Client: My target is a Phage-Barnase-EndoU-ColicinE5/D-RelE like nuclease 3 domain-containing protein from the TACK group: MKDLAIYNILTINGACRETDRGAMKVRFSKRVLNHIVKRHPEVEAHVHKIAETVEYPEVIIRGTRGELKALKFYPALPIGPKYLVVVYREIHEEKVIITAYFTSNLAKIRGEIIWIK

The starting design is a 92-residue minibinder: MARRRVSAAEQRRELRELRRIFRREYRELLRNPRATRADPQGQLKFILKVLRLAAGEGPDVYRPEKLEEMIEEAERLGMPRTAEKLRRLLAQ

This is the structural model for those sequences.
């Protein structure tokens, strides 16, 4: 079954051709997207920010189980200023999304910083 | 104490210099795994504060008291060059 989120994000975010922006493949299953929205309803109106955060992070953190966490600040959300945290793995040059959530509480983000903007 | 007003262009240049100094110094710190693992939460909080300040987000995002806190954090985290740049920003 084809991952609908991967297809739509690539076409919407303009990274559809290999030569344009060094296209990055960000992969969501329908099941993962539904899981994210169920646990983090605030993300539903902001699904496009998931790919944006993976493409243009401010910080990347490696978690204790090897997962990656991309962080980006969004100052003008309806719920106030927050960081979007996108948890993903890299598999065969694709970034496979595990979960995403907004937070202002950085103390709970575990892992080692491996990259800064 | 009353802070001297600087032009918007001057402020952007000072904040770009802050970002440059910070990036260089933090990359040097990353070459020491013991240092990067000593206080990862403090490092994350400080990095994100510096990135916000360097982006110039919000009107006077940081008050003098907040800059003083950031200077102390930079010293504690082993970033004296970033601390010195923050002192210069506080003094302007």
């Amino acid at each position: 079954m084809k991952d609908l989120a991967i297809y739509n994000i690539l076409t919407i975010n303009g990274a559809c051709r290999e030569t344009d922006r060094g296209a990055m493949k960000v992969r969501f299953s329908k099941r993962v997207l539904n899981h994210i929205v169920k646990r983090h309803p605030e993300v539903e109106a902001h699904v496009h920010k998931i790919a944006e955060t993976v493409e243009y992070p401010e910080v990347i953190i490696r978690g204790t189980r090897g997962e990656l966490k991309a962080l980006k600040f969004y100052p003008a959300l309806p719920i106030g200023p927050k960081y979007l945290v996108v948890v993903y793995r890299e598999i065969h040059e694709e970034k496979v999304i595990i979960t995403a959530y907004f937070t202002s509480n950085l103390a709970k983000i575990r892992g080692e910083i491996i990259w800064i903007k | 104490m009353a802070r001297r007003r600087v032009s918007a262009a001057e402020q952007r240049r000072e904040l770009r210099e802050l970002r440059r100094i910070f990036r260089r110094e933090y990359r040097e710190l990353l070459r020491n795994p013991r240092a990067t693992r000593a206080d990862p939460q403090g490092q994350l909080k400080f990095i994100l504060k510096v990135l916000r300040l360097a982006a110039g987000e919000g009107p006077d995002v940081y008050r003098p008291e907040k800059l003083e806190e950031m200077i102390e954090e930079a010293e504690r985290l082993g970033m004296p060059r970033t601390a010195e740049k923050l002192r210069r920003l506080l003094a302007q």

Where do they meet?

Consultant: On a largely hydrophobic surface built mostly from strands. The binder's third helix lays L44 and L48 against target V59, L106 and their neighbours, while its first helix covers target I113, I116 and K117. All structures and outcomes here are computed predictions, with no experiments behind them.

Client: Weaker or stronger: the binder with L30Y, L51F and E57L?

Consultant: Far weaker, by prediction, with no reliable placement. Binder L51 lies against target E58, while L30 and E57 only graze the target. A bulky ring may suit that acidic neighbour poorly, but no substitution is isolated. The starting design remains our template, the best so far.

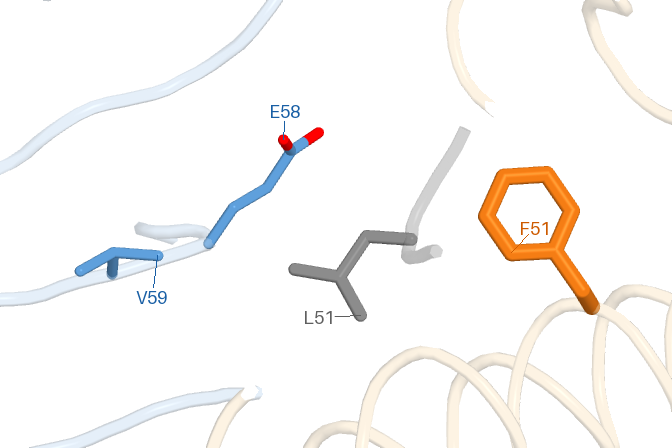
L51F overlaid on the earlier pose near target E58 and V59, with the old side chain gray, the new orange and target residues blue. In every panel, a dashed line is a polar contact in that particular model; the discussion ignores those that don't recur across predictions.

Client: In what direction, if any, would R19N with I47L move binding?

Consultant: Sharply downward in the model, leaving no convincing complex. In the template, R19 hydrogen-bonds to the target's K117 backbone, and I47 rests on target I113 and I116. Asparagine may fall short, and leucine branches differently.

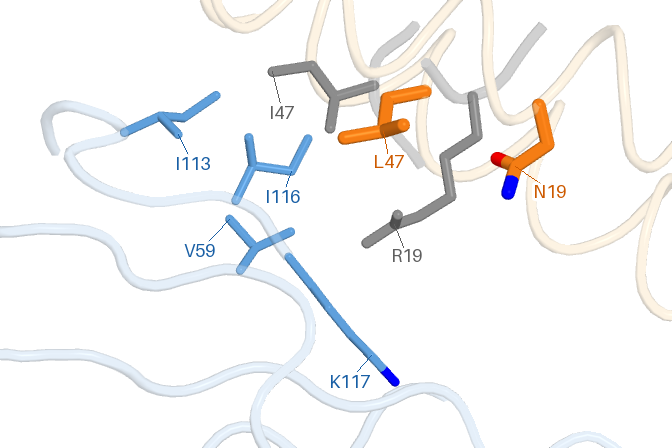
I47L and R19N with target V59, I113, I116 and K117.

Client: Characterise the effect of P40V with L48F.

Consultant: Favourable: predicted binding improves greatly, and this candidate becomes the template. Binder F48 keeps leucine's contacts with target V59, Y83 and L106 and adds E58, L71, K72 and F73. The binder shifts, its R23 trading target K117 for I113 and I114. The ring probably fills the hydrophobic patch better, though V40, which makes no lasting contact, may help by replacing a helical proline.

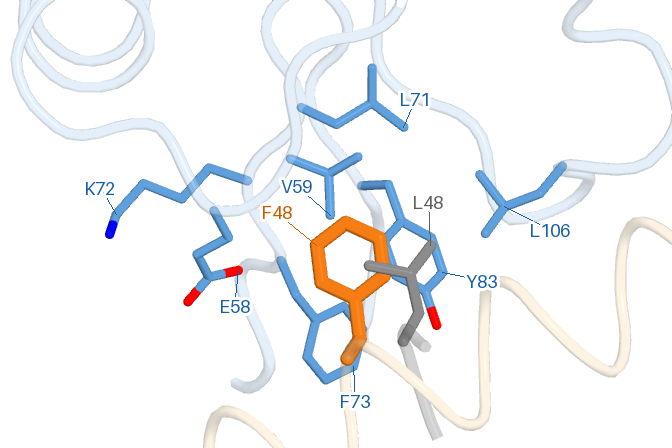
L48F among target V59, L71, F73, Y83 and L106.

Client: Does binding survive R19F and R37I intact?

Consultant: No, it is predicted to weaken severely, with no dependable pose. The template's R19 and second-helix R37 hydrogen-bond to the target backbone at K117 and A107 respectively. Neither hydrophobic side chain can do that, which may explain the loss.

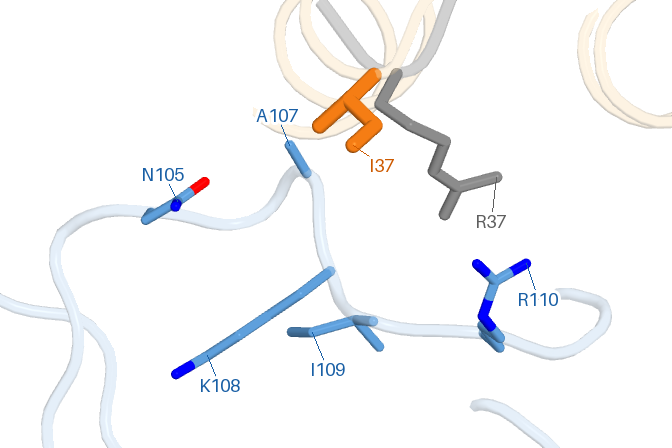
R37I overlaid on the earlier pose near target A107 and R110.

Client: Is Y26H with I47L an improvement over the template?

Consultant: No, it is a predicted step backward. Binder H26 still meets target I113, and L47 keeps target I116 while adding V59, but binder R23 loses target I113. A smaller ring or altered branching might fit less snugly; the contacts do not settle it.

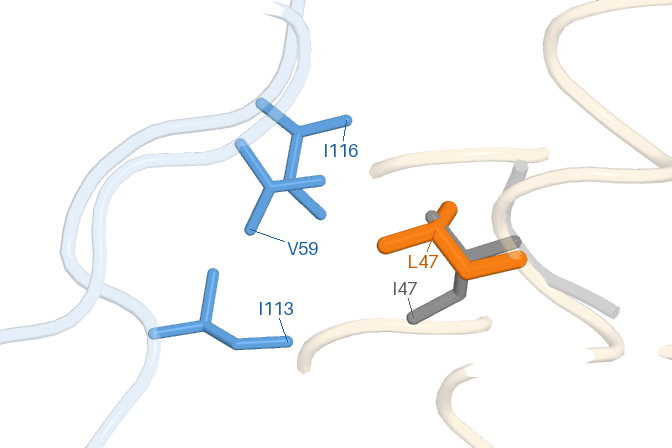
I47L with target V59, I113 and I116.

Client: Weaker or stronger with T36A and L51Q?

Consultant: Stronger, by prediction, so both enter the template. Binder residue 51 exchanges packing against target I116 for a hydrogen bond to the E58 backbone, and binder R23 regains its bond to target K117. A neutral amide plausibly suits that backbone. Residue 36 has no steady contact either way, though alanine could favour its helix.

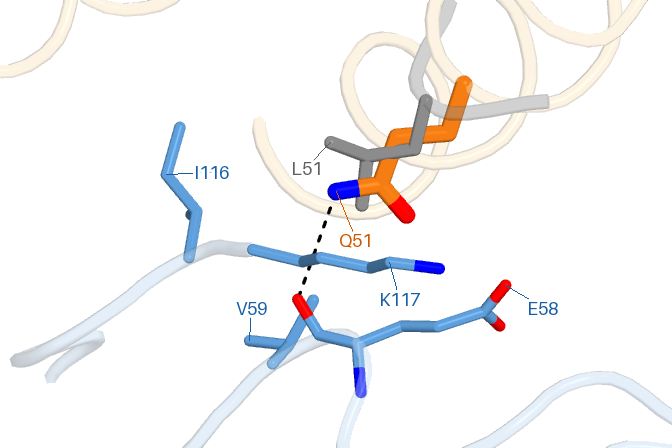
L51Q with target E58, V59, I116 and K117.

Client: Which way, if any, would R23N, R37V and L44K move binding?

Consultant: Steeply downward, as modelled, and no clear pose emerges. Binder L44 nestles among target V59, I61, I109 and I113, where burying lysine's charge is probably costly. The candidate also removes the arginines that bond to target K117 and form a salt bridge with E112.

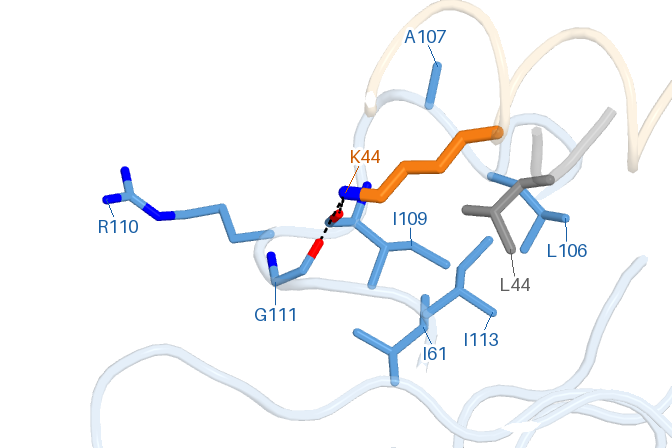
L44K among target I61, L106, I109 and I113.

Client: Characterise the effect of Y26W, Q43A and Q51D.

Consultant: Unfavourable: computed binding suffers badly, and the placement is uncertain. In the template, Y26 covers target I113 and I116, Q43 skims target I113, and Q51 bonds to the target's E58 backbone. Aspartate cannot donate that bond and may repel E58, though the other substitutions could contribute.

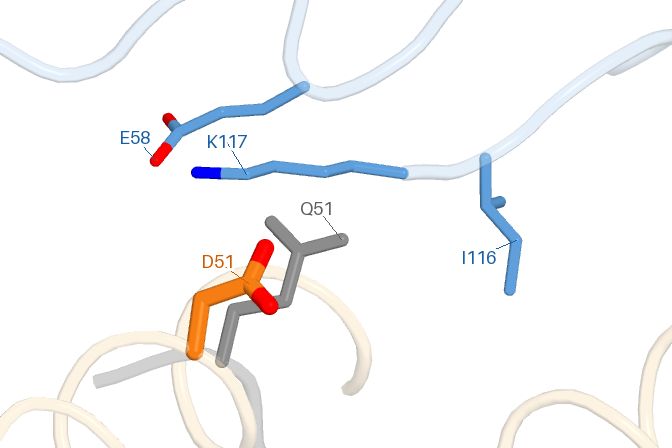
Q51D overlaid on the earlier pose near target E58, I116 and K117.

Client: Does binding survive R23V, I47M and R52K intact?

Consultant: No, it weakens greatly in the prediction. Binder V23 loses the bond to target K117, and M47 leaves target I113 and I116 for V59 and Y83. Binder K52 meets target P81, giving up arginine's salt bridge to E58 and contact with F73. Binder F22 and Q51 also lose interactions, suggesting a widely loosened interface.

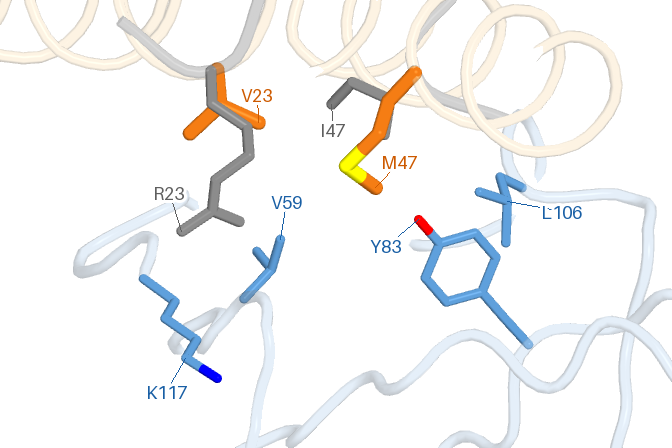
I47M and R23V near target V59, Y83, L106 and K117, with the old binder overlaid on the new pose.

Client: Is Y26W with F48L an improvement?

Consultant: No, a large predicted step backward, without a trustworthy pose. Returning to leucine probably sacrifices the ring's reach to target L71 and F73. Any effect of tryptophan, beside target I113, cannot be separated here.

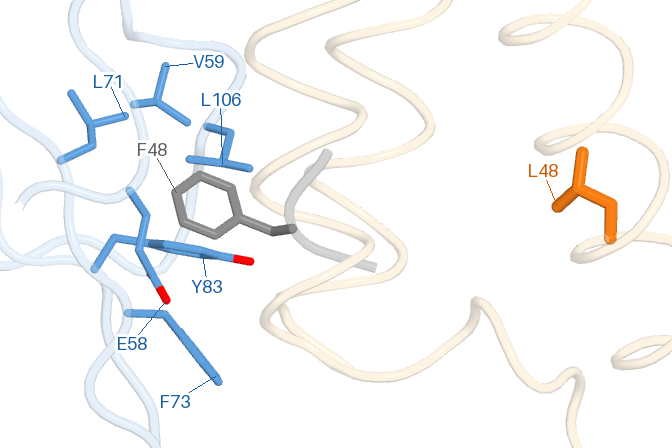
F48L overlaid on the earlier pose among target V59, L71, F73 and Y83.

Client: Weaker or stronger with Q41D and F48I?

Consultant: Much weaker, as computed. Binder I48 retains target L71, F73 and Y83 but loses E58, V59 and L106. Binder D41 gains a hydrogen bond to the target's A107 backbone, apparently too little to offset the thinner packing.

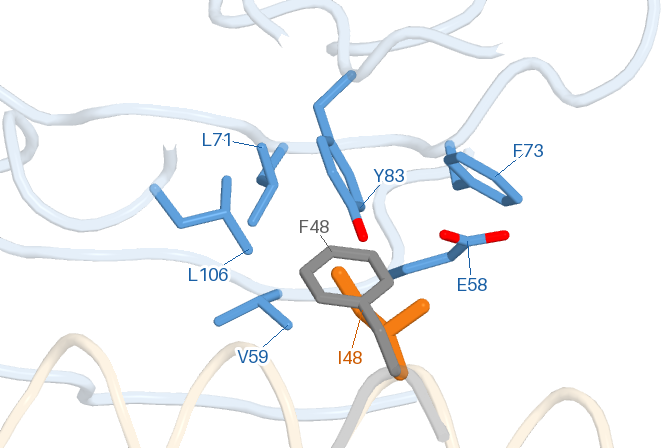
F48I among target E58, V59, L71, F73, Y83 and L106.

Client: In what direction, if any, would R23M, Q51N and R52Y move binding?

Consultant: Far downward, by prediction. Binder M23 touches target I116 instead of bonding to K117. Binder N51 loses the bond to target E58, while Y52 loses the salt bridge and only brushes target F73. Together, these polar links seem to matter.

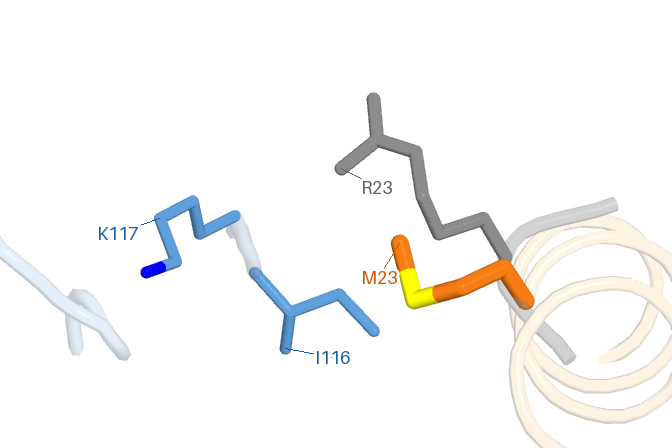
R23M beside target I116 and K117.

Client: Characterise the effect of Y26F with R37E.

Consultant: Neutral: predicted binding is about the same, so the template stands. Binder F26 still covers target I113 and I116, suggesting the hydroxyl is dispensable. The salt bridge to target E112 and binder Q51's hydrogen bond disappear, perhaps offset by gains such as binder R27 bonding to the target's I116 backbone.

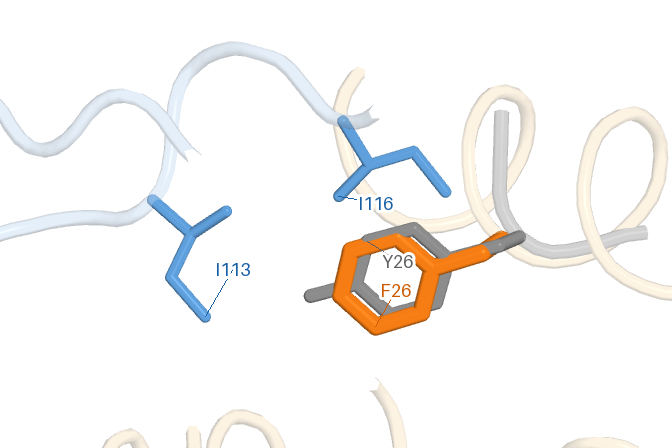
Y26F beside target I113 and I116.

Client: Does binding survive Q41R and I47R intact?

Consultant: No, it is expected to weaken drastically, and no credible complex emerges. Binder I47 sits against target I113 and I116, probably a poor home for a charge. Arginine at 41 may also crowd target A107, where glutamine rests.

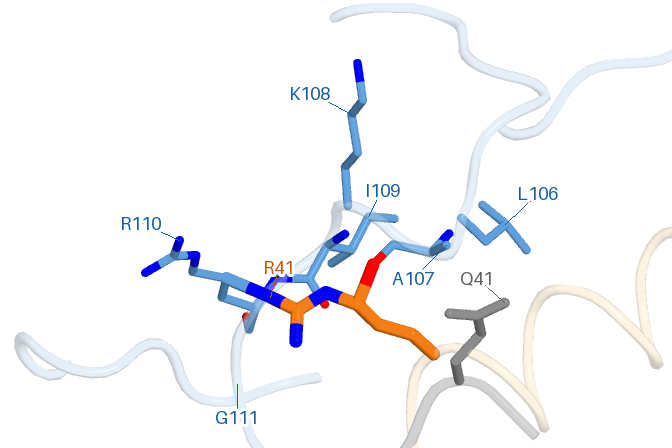
Q41R near target L106, A107, I109 and R110.

Client: Is the candidate with R37Y, Q41W and F48W an improvement?

Consultant: No, a major predicted setback, with the pose unresolved. Tryptophan may be too large for the space binder F48 occupies by target V59, F73 and Y83. Added bulk near target A107 and removal of the bridge to E112 cloud that reading.

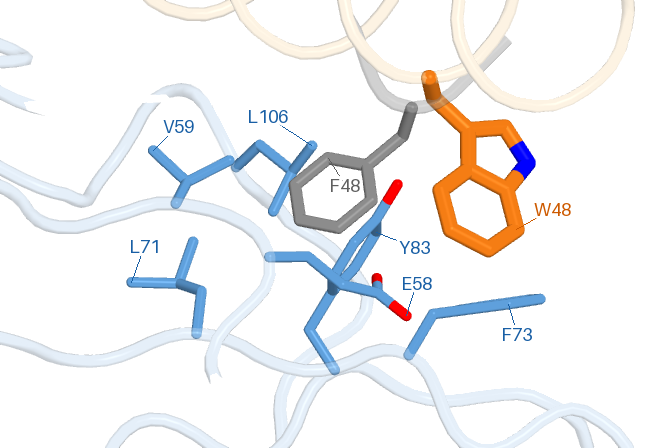
F48W among target V59, L71, F73, Y83 and L106.

Client: Weaker or stronger with R23E, Y26W and A38S?

Consultant: Far weaker in the model. Binder W26 adds target W115 to its contacts, and residue 38 still has no steady partner. Binder E23 loses the bond to target K117, the likelier cause, since glutamate cannot replace arginine as a donor.

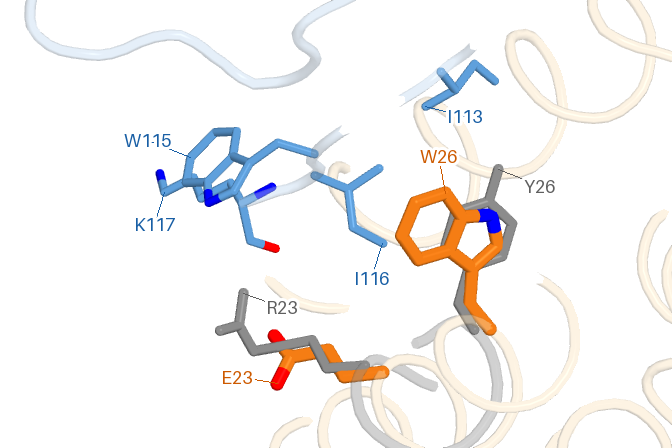
Y26W and R23E with target I113, W115, I116 and K117.

Client: Which way, if any, would Y26W, L30Q and M79Y move binding?

Consultant: Upward, by prediction, and all three enter the template. Binder W26 keeps target I113 and I116 and adds I114 and W115. Residue 30 still only grazes target I113, and binder loop residue 79 makes no lasting contact. The broader ring is the plausible contributor, though not isolated; the earlier W26 candidates may have suffered from their accompanying substitutions.

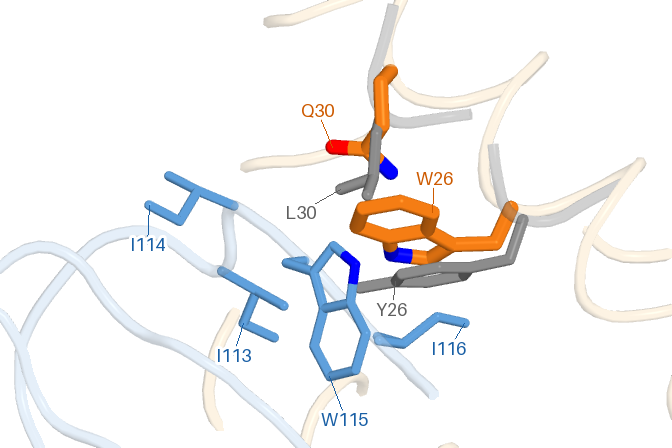
Y26W and L30Q with target I113, I114, W115 and I116.

Client: Which candidate ranks best overall?

Consultant: That one, predicted to bind far better than the start, with a confidently modelled interface. It carries Y26W, L30Q, T36A, P40V, L48F, L51Q and M79Y: MARRRVSAAEQRRELRELRRIFRREWRELQRNPRAARADVQGQLKFIFKVQRLAAGEGPDVYRPEKLEEMIEEAERLGYPRTAEKLRRLLAQ

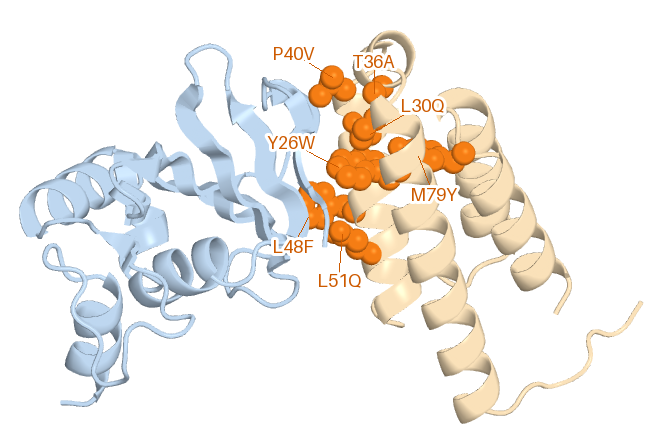
The final complex, target pale blue and binder pale orange, with side chains that differ from the start as orange spheres.

Client: So what does this target want from a binder?

Consultant: The predictions favour a closely fitted hydrophobic centre. Binder F48 spans the patch around target V59, F73 and Y83, with binder L44 and I47 alongside. An aromatic at 26, tryptophan in the best candidate, covers the target strand from I113 to I116, where binder F22 also rests.

Around that centre, they favour long hydrogen-bond donors that reach the target backbone: R23 to target K117, Q51 to target E58 and Q41 to target I109. Binder R52 leans on target F73, while R37's salt bridge to target E112 appears negotiable.

They disfavour candidates with a charge at 44 or 47, leucine or methionine at 47, an aliphatic residue or tryptophan at 48, a shorter polar side chain at 51, or the loss of arginine at 19 or 23. Because the substitutions come in groups, each of these preferences remains an inference.